The starting design was a 125-residue nanobody, modelled against a mostly loop-built surface of a DUF951 domain-containing protein from Bacillota. All structures and binding effects here came from computation, not measurement.

Target sequence: MLLNPPLRAGDVVQLKKRHACGNDLWKVLFAGADVRLKCELCGRVIFIDRGKFASRFKKRIEIAEDGN

Starting nanobody: DVQLVESGGGLVQPGGSLRLSCAASGRSISSDLTGWFRQAPGKAREFVVAIQRGVIYDDAVSLEGRFTISRDNAKNTVYLQINSLRPEDTAVYYCASRSITPVPGSPRTVARIYWGQGTLVTVSS

The two are predicted to dock like this:
Amino acid sequence: MLLNPPLRAGDVVQLKKRHACGNDLWKVLFAGADVRLKCELCGRVIFIDRGKFASRFKKRIEIAEDGN
Amino acid sequence: DVQLVESGGGLVQPGGSLRLSCAASGRSISSDLTGWFRQAPGKAREFVVAIQRGVIYDDAVSLEGRFTISRDNAKNTVYLQINSLRPEDTAVYYCASRSITPVPGSPRTVARIYWGQGTLVTVSS
């Protein structure tokens, strides 16, 4: 699956499958031959290939900047 | 202003129990993913348990079922019941809440993540 716009570091995405802490929001740390993702709630880092990412991808998410 | 305020921490003997509260103000957290994290001195913050719409997320094997989350929507509050307390449960316990909301008139979806200030639980003989 080709994303439009392309996936890039700093993007936040929702995946179809929830992480162990219940969260499904991930910050893209790196988007190359594989995708490196950090859970926005518990901070765990995972690495998945582009094909697996494409099958799990749900949508892009904007994080609200409250305070400061 | 949205705030999460934890309470109920304190000094307790091993084998004891505590109930922590996370009271939210400024918005309803009834549909949020809300959960508890803890940080022992010198350690990274770790996930304990979370709840969203009646579904519970936990590491029951690692925590041996001693931690139970519940929600009271009328009080906009989430609780953590901790049983059979052990010295290794000593930590600052944090409440966190995450919401996802579509933006009206836009294809974008926005998430909000809030953290409380923490409540200290000390387990010692």

Numbering runs sequentially along each chain, not by an antibody scheme. The binder's L33 (CDR1), Q52 and Y57 (CDR2) and framework F47 covered the target's R18–N23 loop, while framework F37 and W115 leaned on target L41. In CDR3, R98 and I100 met the target's N23–L25 stretch, and T109 and A111 paired their backbone with its C-terminal tail.

## Variant 1: A111D

With A111D in place, predicted binding fell sharply. The CDR3 alanine had made backbone hydrogen bonds with target E62 and A64, but the variant could not be placed reliably. A carboxylate may be unwelcome beside the acidic tail.

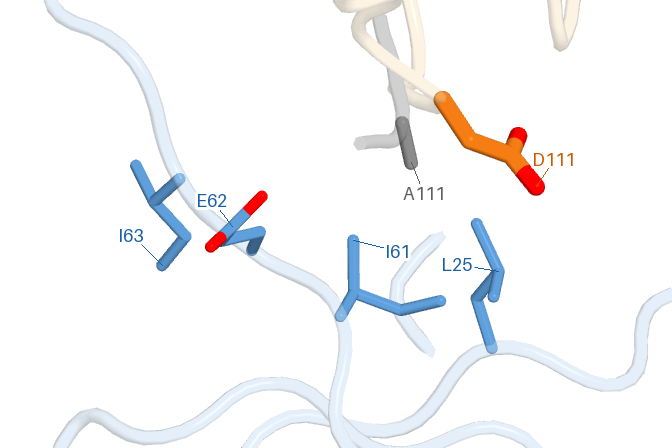
A111D, with the old side chain gray, the new one orange, and target L25, I61, E62 and I63 blue. Dashes in these pictures mark polar contacts in a single prediction; the text counts only contacts that most of the models share.

## Variant 2: A50I/R98H

The A50I/R98H variant was predicted to engage the target far less strongly than the baseline. A50 in CDR2 had only grazed target C21, whereas R98 had hydrogen-bonded to N23, formed a salt bridge with D24 and rested on L25. No dependable binding geometry emerged, and neither substitution could be blamed alone.

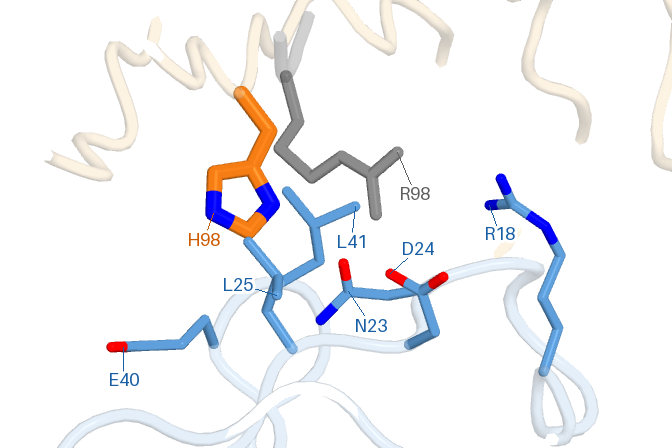
R98H among target R18, N23, D24, L25, E40 and L41.

## Variant 3: T109S

The takeaway for T109S was that modelled binding held steady. Serine kept a hydroxyl and the hydrogen bond to target K59. It lost threonine's packing against K59 and I61 but added a backbone hydrogen bond with target R60, perhaps an even trade. Threonine stayed in the baseline.

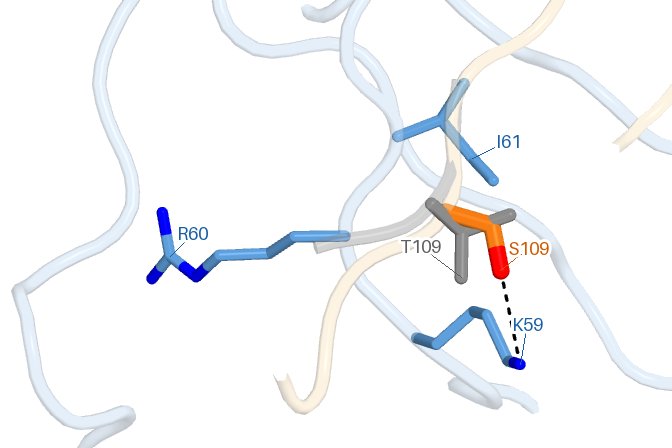
T109S beside target K59, R60 and I61.

## Variant 4: T109R

For the binder carrying T109R, computed association was disfavored relative to the baseline. Backbone pairing with target E62 survived, but the K59 hydrogen bond and the packing against K59 and I61 did not. Arginine also brought a positive charge near that lysine, probably adding repulsion.

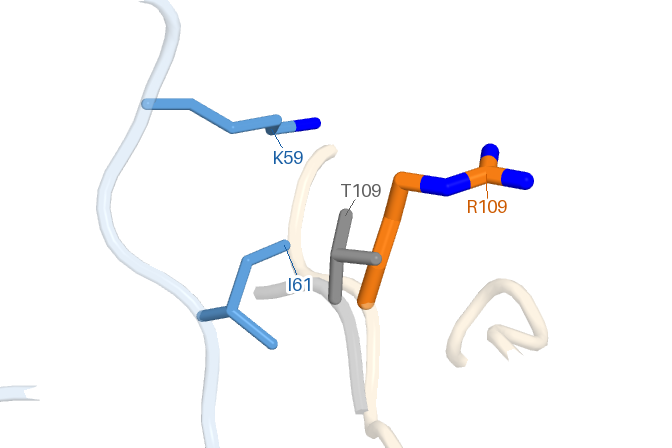
T109R beside target K59 and I61.

## Variant 5: Y57R/Y114T

Y57R/Y114T made predicted binding weaker. Y57 had lain across target R18, C21 and G22; arginine kept only the G22 packing and set a like charge near R18. Y114T in CDR3 removed just a glancing contact with target D66, so position 57 seemed the likelier cause, though it was not isolated.

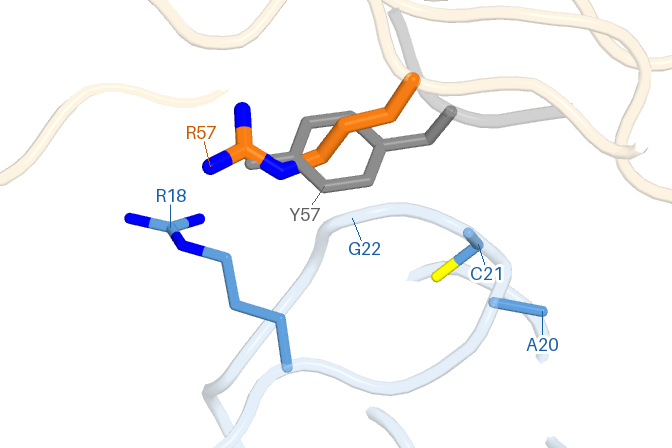
Y57R with target R18, A20, C21 and G22.

## Variant 6: T109N

T109N, within CDR3, disfavored binding in the model. Asparagine retained only the backbone pairing with target E62. Since a neutral side chain also fared poorly, charge was probably not the whole story here: asparagine and arginine both lost the K59 hydrogen bond that serine preserved.

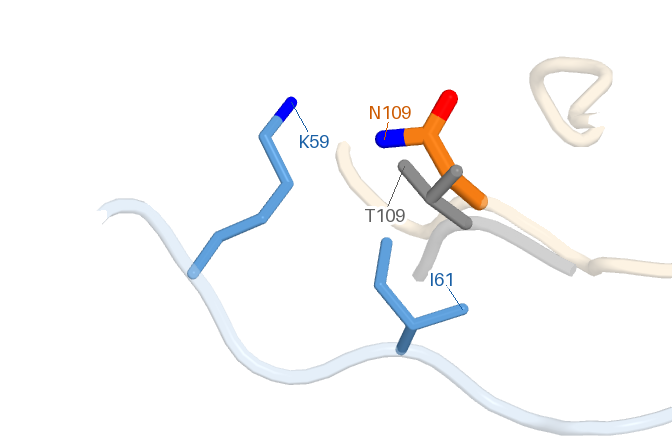
T109N next to target K59 and I61.

## Variant 7: Y57W

With Y57W in place, predicted binding rose. Tryptophan kept tyrosine's contacts with target R18, C21 and G22 and also reached A20. The broader ring plausibly covered more of this loop, whose small residues leave room for a flat aromatic face. Y57W was carried forward as the new baseline.

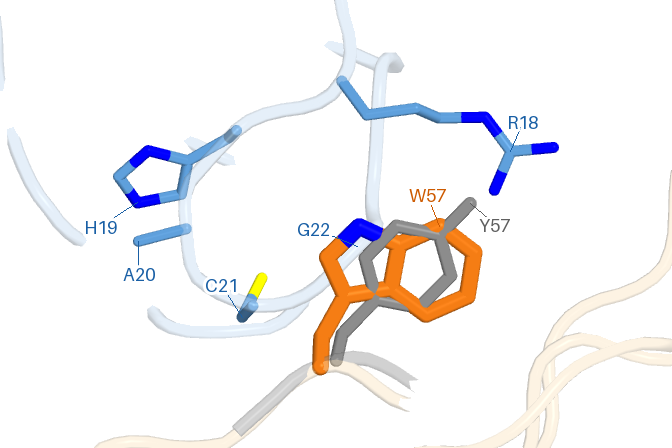
Y57W at the target loop from R18 to G22.

## Variant 8: L33I/T109P

The L33I/T109P variant was expected to bind much less strongly than the new baseline. Isoleucine at 33 kept target G22 but lost N23 and L41. Proline still touched target K59 and I61 but had no hydroxyl for the lysine. A baseline salt bridge between binder R108 and target E62 also disappeared. Either substitution could have done the damage.

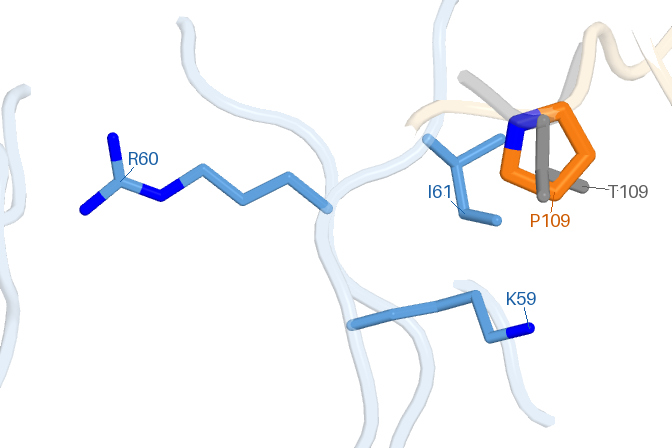
T109P alongside target K59, R60 and I61.

## Variant 9: R98Q/A111V

For R98Q/A111V, the upshot was little change in predicted binding. Glutamine kept the hydrogen bond to target N23, gave up D24 and L25, and removed the like charge near R18. Valine packed against target L25 and I63 but lost the backbone bonds to E62 and A64. Neighboring contacts rearranged, and binder T109 lost its K59 hydrogen bond. New nonpolar packing may have offset these losses; the pair was not kept.

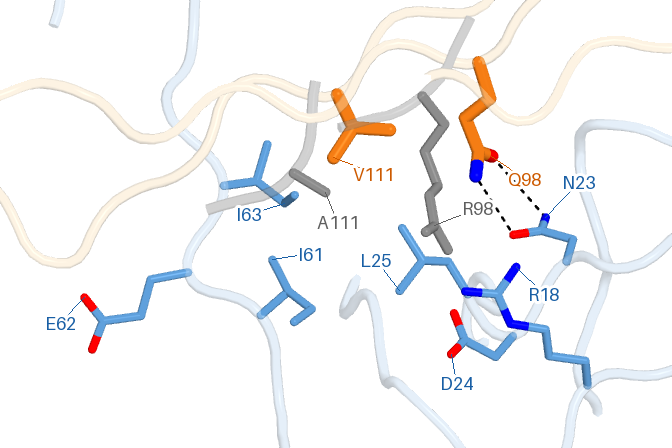
R98Q/A111V with target R18, N23 to L25, and I61 to I63.

## Variant 10: R98L

For the binder carrying R98L, modelled association was heavily disfavored. Leucine still lay against target L25 but could make neither the N23 hydrogen bond nor the D24 salt bridge. Those polar contacts apparently outweighed any relief from removing a charge near target R18.

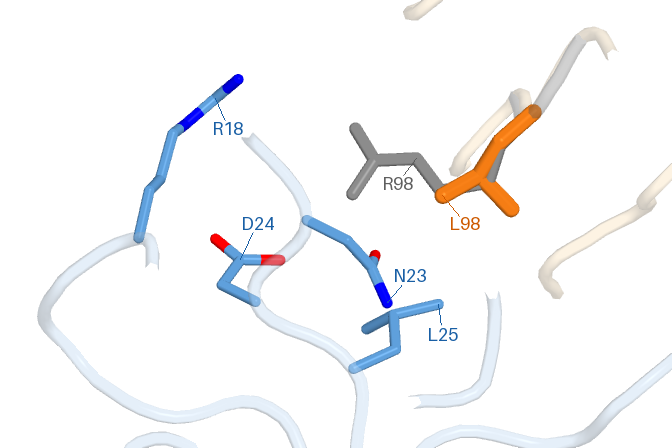
R98L facing target R18, N23, D24 and L25.

## Variant 11: I113R

I113R made computed binding much weaker. The CDR3 isoleucine had simply rested against target E40. Arginine formed a salt bridge with E40, hydrogen-bonded to its backbone and touched L41. That looked like a gain, so the contacts did not explain the result.

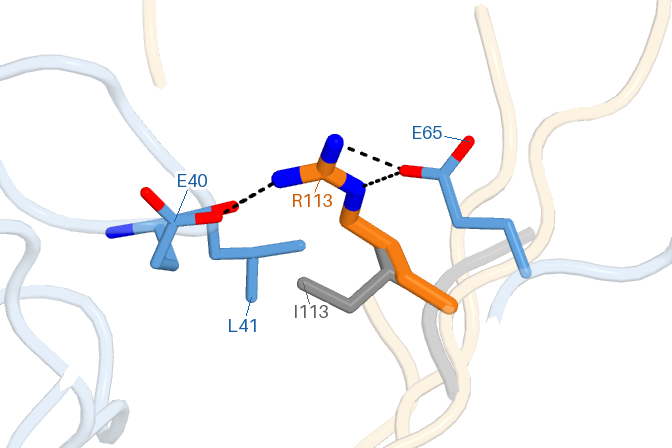
I113R near target E40, L41 and E65.

## Variant 12: L33S/A111S

L33S/A111S, in CDR1 and CDR3, strongly disfavored predicted binding, and the complex could not be modelled with confidence. L33 had bridged target G22, N23 and L41, which a small polar serine would struggle to do. The simultaneous change at 111, beside the target's tail, may also have contributed.

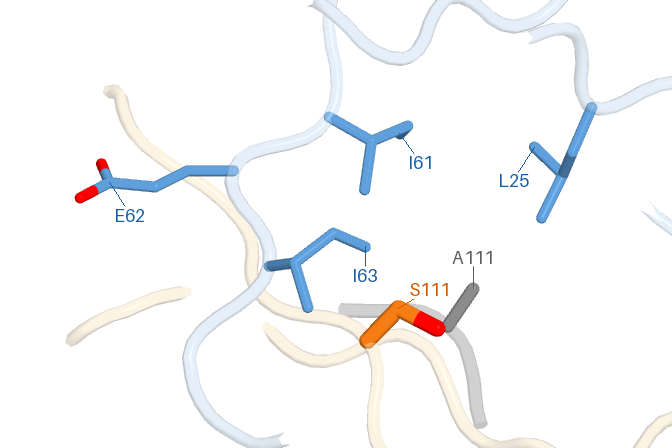
A111S with target L25, I61, E62 and I63.

## Variant 13: R98S/R112N

With R98S/R112N in place, modelled binding fell steeply. Serine hydrogen-bonded to target N23 but lost D24 and L25, while asparagine at 112 only brushed target A64, where arginine had packed. Keeping the N23 bond was evidently not enough in this pair.

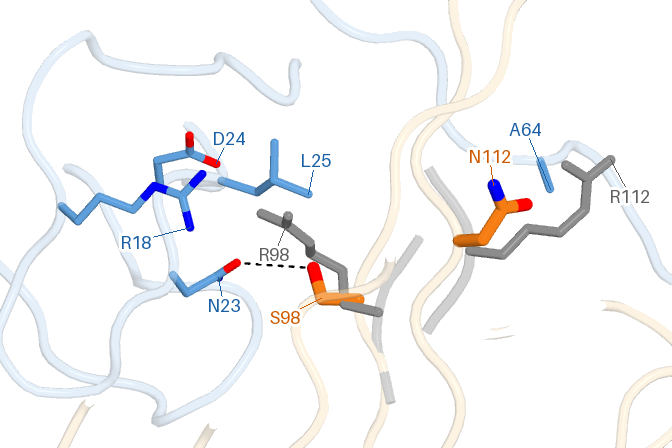
R98S/R112N with target R18, N23, D24, L25 and A64.

## Variant 14: I100E/A111D

The I100E/A111D variant engaged the target far less strongly than the baseline in the prediction. Glutamate lost isoleucine's contact with target L25, and aspartate lost the backbone bonds to E62 and A64. Acids probably suited neither the leucine nor the acidic tail, consistent with A111D alone, but the share due to I100E remained unknown.

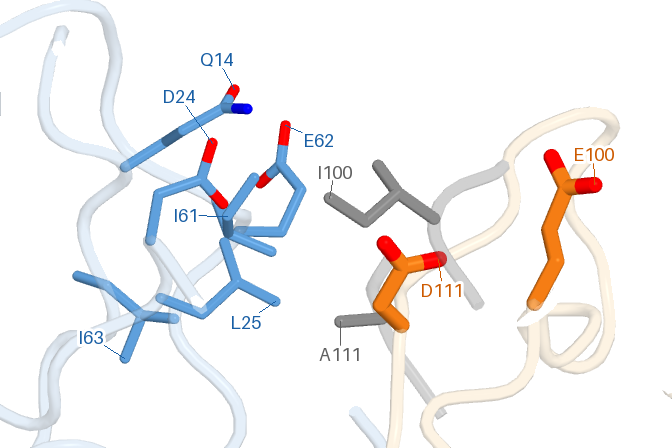
I100E/A111D with target Q14, D24, L25, and I61 to I63.

## Variant 15: L33F/A96D

The takeaway for L33F/A96D was a severe deterioration in predicted binding, with no trustworthy placement of the binder. Both original residues had lain near target L41, although A96 in CDR3 scarcely reached it. Extra bulk at 33 or a charge beside that leucine could each have been responsible.

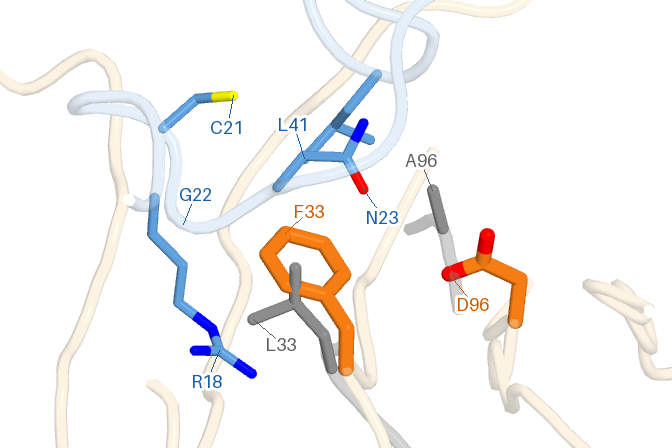
L33F/A96D near target R18, C21, G22, N23 and L41.

## Variant 16: V110I/A111S

For the binder carrying V110I/A111S, predicted association was less favorable than for the baseline. Serine preserved the backbone bonds to target E62 and A64. Isoleucine kept A64 but lost its packing against E62, which binder R108 picked up. These modest shifts offered no clear cause.

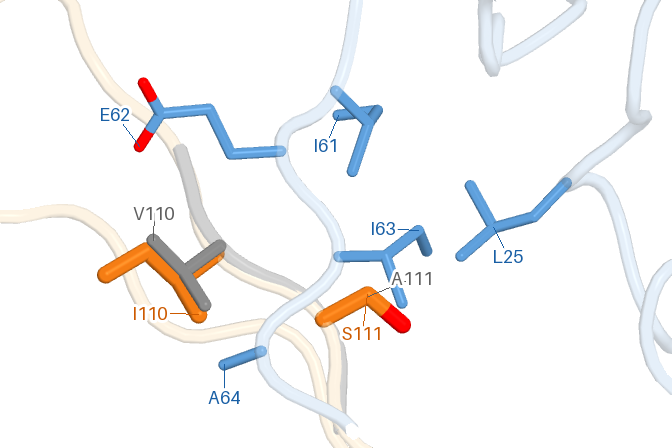
V110I/A111S beside target L25 and I61 to A64.

## Variant 17: W57T

W57T made modelled binding far weaker. Threonine still touched target C21 and G22 but no longer reached R18 or A20, and a new contact from binder F47 to A20 did not compensate. With the tyrosine and arginine results, this suggested that the loop favored a broad aromatic surface.

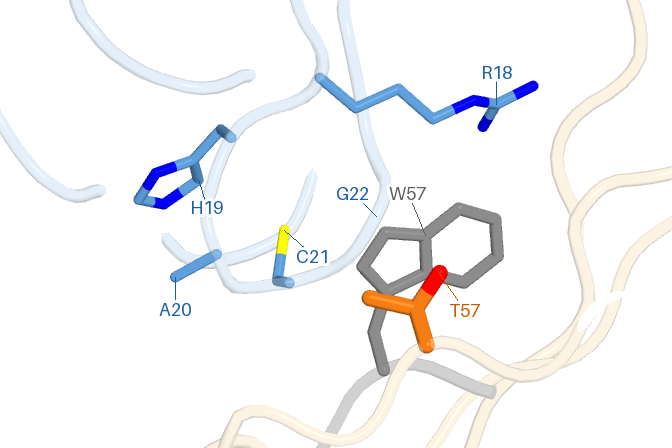
W57T at target R18, H19, A20, C21 and G22.

## Variant 18: T34V/D58S

T34V/D58S, in CDR1 and CDR2, favored predicted binding and was kept. Neither position made a steady target contact before or after, so direct contacts did not explain the gain. They adjoin binder L33 and W57 and might have helped position them, but neither substitution was tested alone.

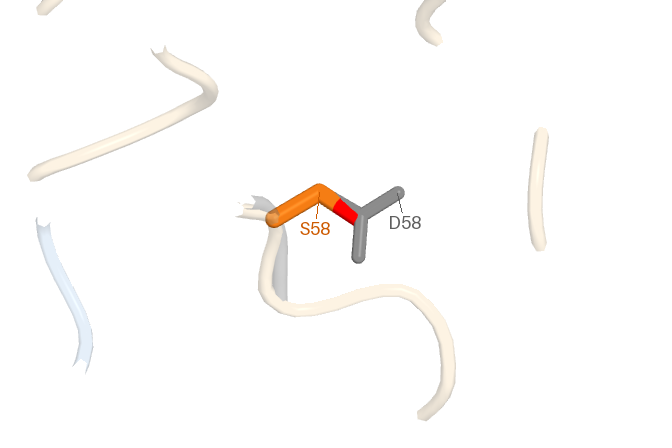
D58S, with no target residue close enough to be drawn.

## What this target wants

The best design was T34V/Y57W/D58S, predicted to bind better than the start, with moderate confidence in its modelled interface.

Final sequence: DVQLVESGGGLVQPGGSLRLSCAASGRSISSDLVGWFRQAPGKAREFVVAIQRGVIWSDAVSLEGRFTISRDNAKNTVYLQINSLRPEDTAVYYCASRSITPVPGSPRTVARIYWGQGTLVTVSS

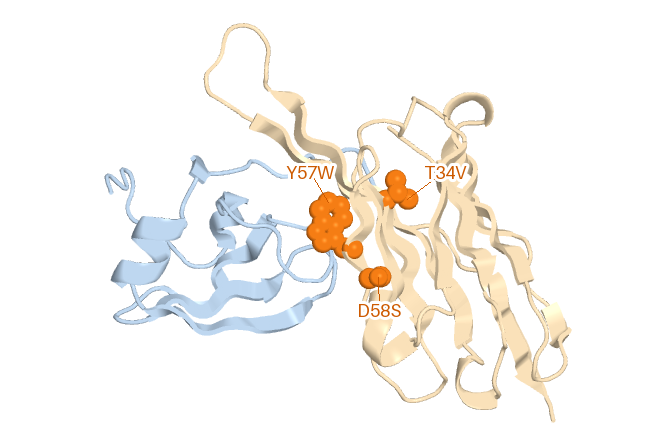
The final complex, with the target pale blue, the binder pale orange and side chains differing from the start as orange spheres.

The predictions favored a large aromatic at binder position 57, with tryptophan the best tried, over the target's R18–G22 loop. They supported keeping L33 near target L41, where the unvaried F37 and W115 also sat, and I100 against target L25. Arginine at 98 served target N23, D24 and L25 together; glutamine matched it when paired with A111V. Along the target's tail, the models favored a small hydroxyl-bearing residue at 109 and a small nonpolar one at 111. Off the interface, they favored V34 and S58 as a pair.

The predictions argued against aspartate at 111, threonine at 57, leucine at 98, and arginine or asparagine at 109. They also preferred isoleucine to arginine at 113, even though arginine offered a salt bridge to target E40.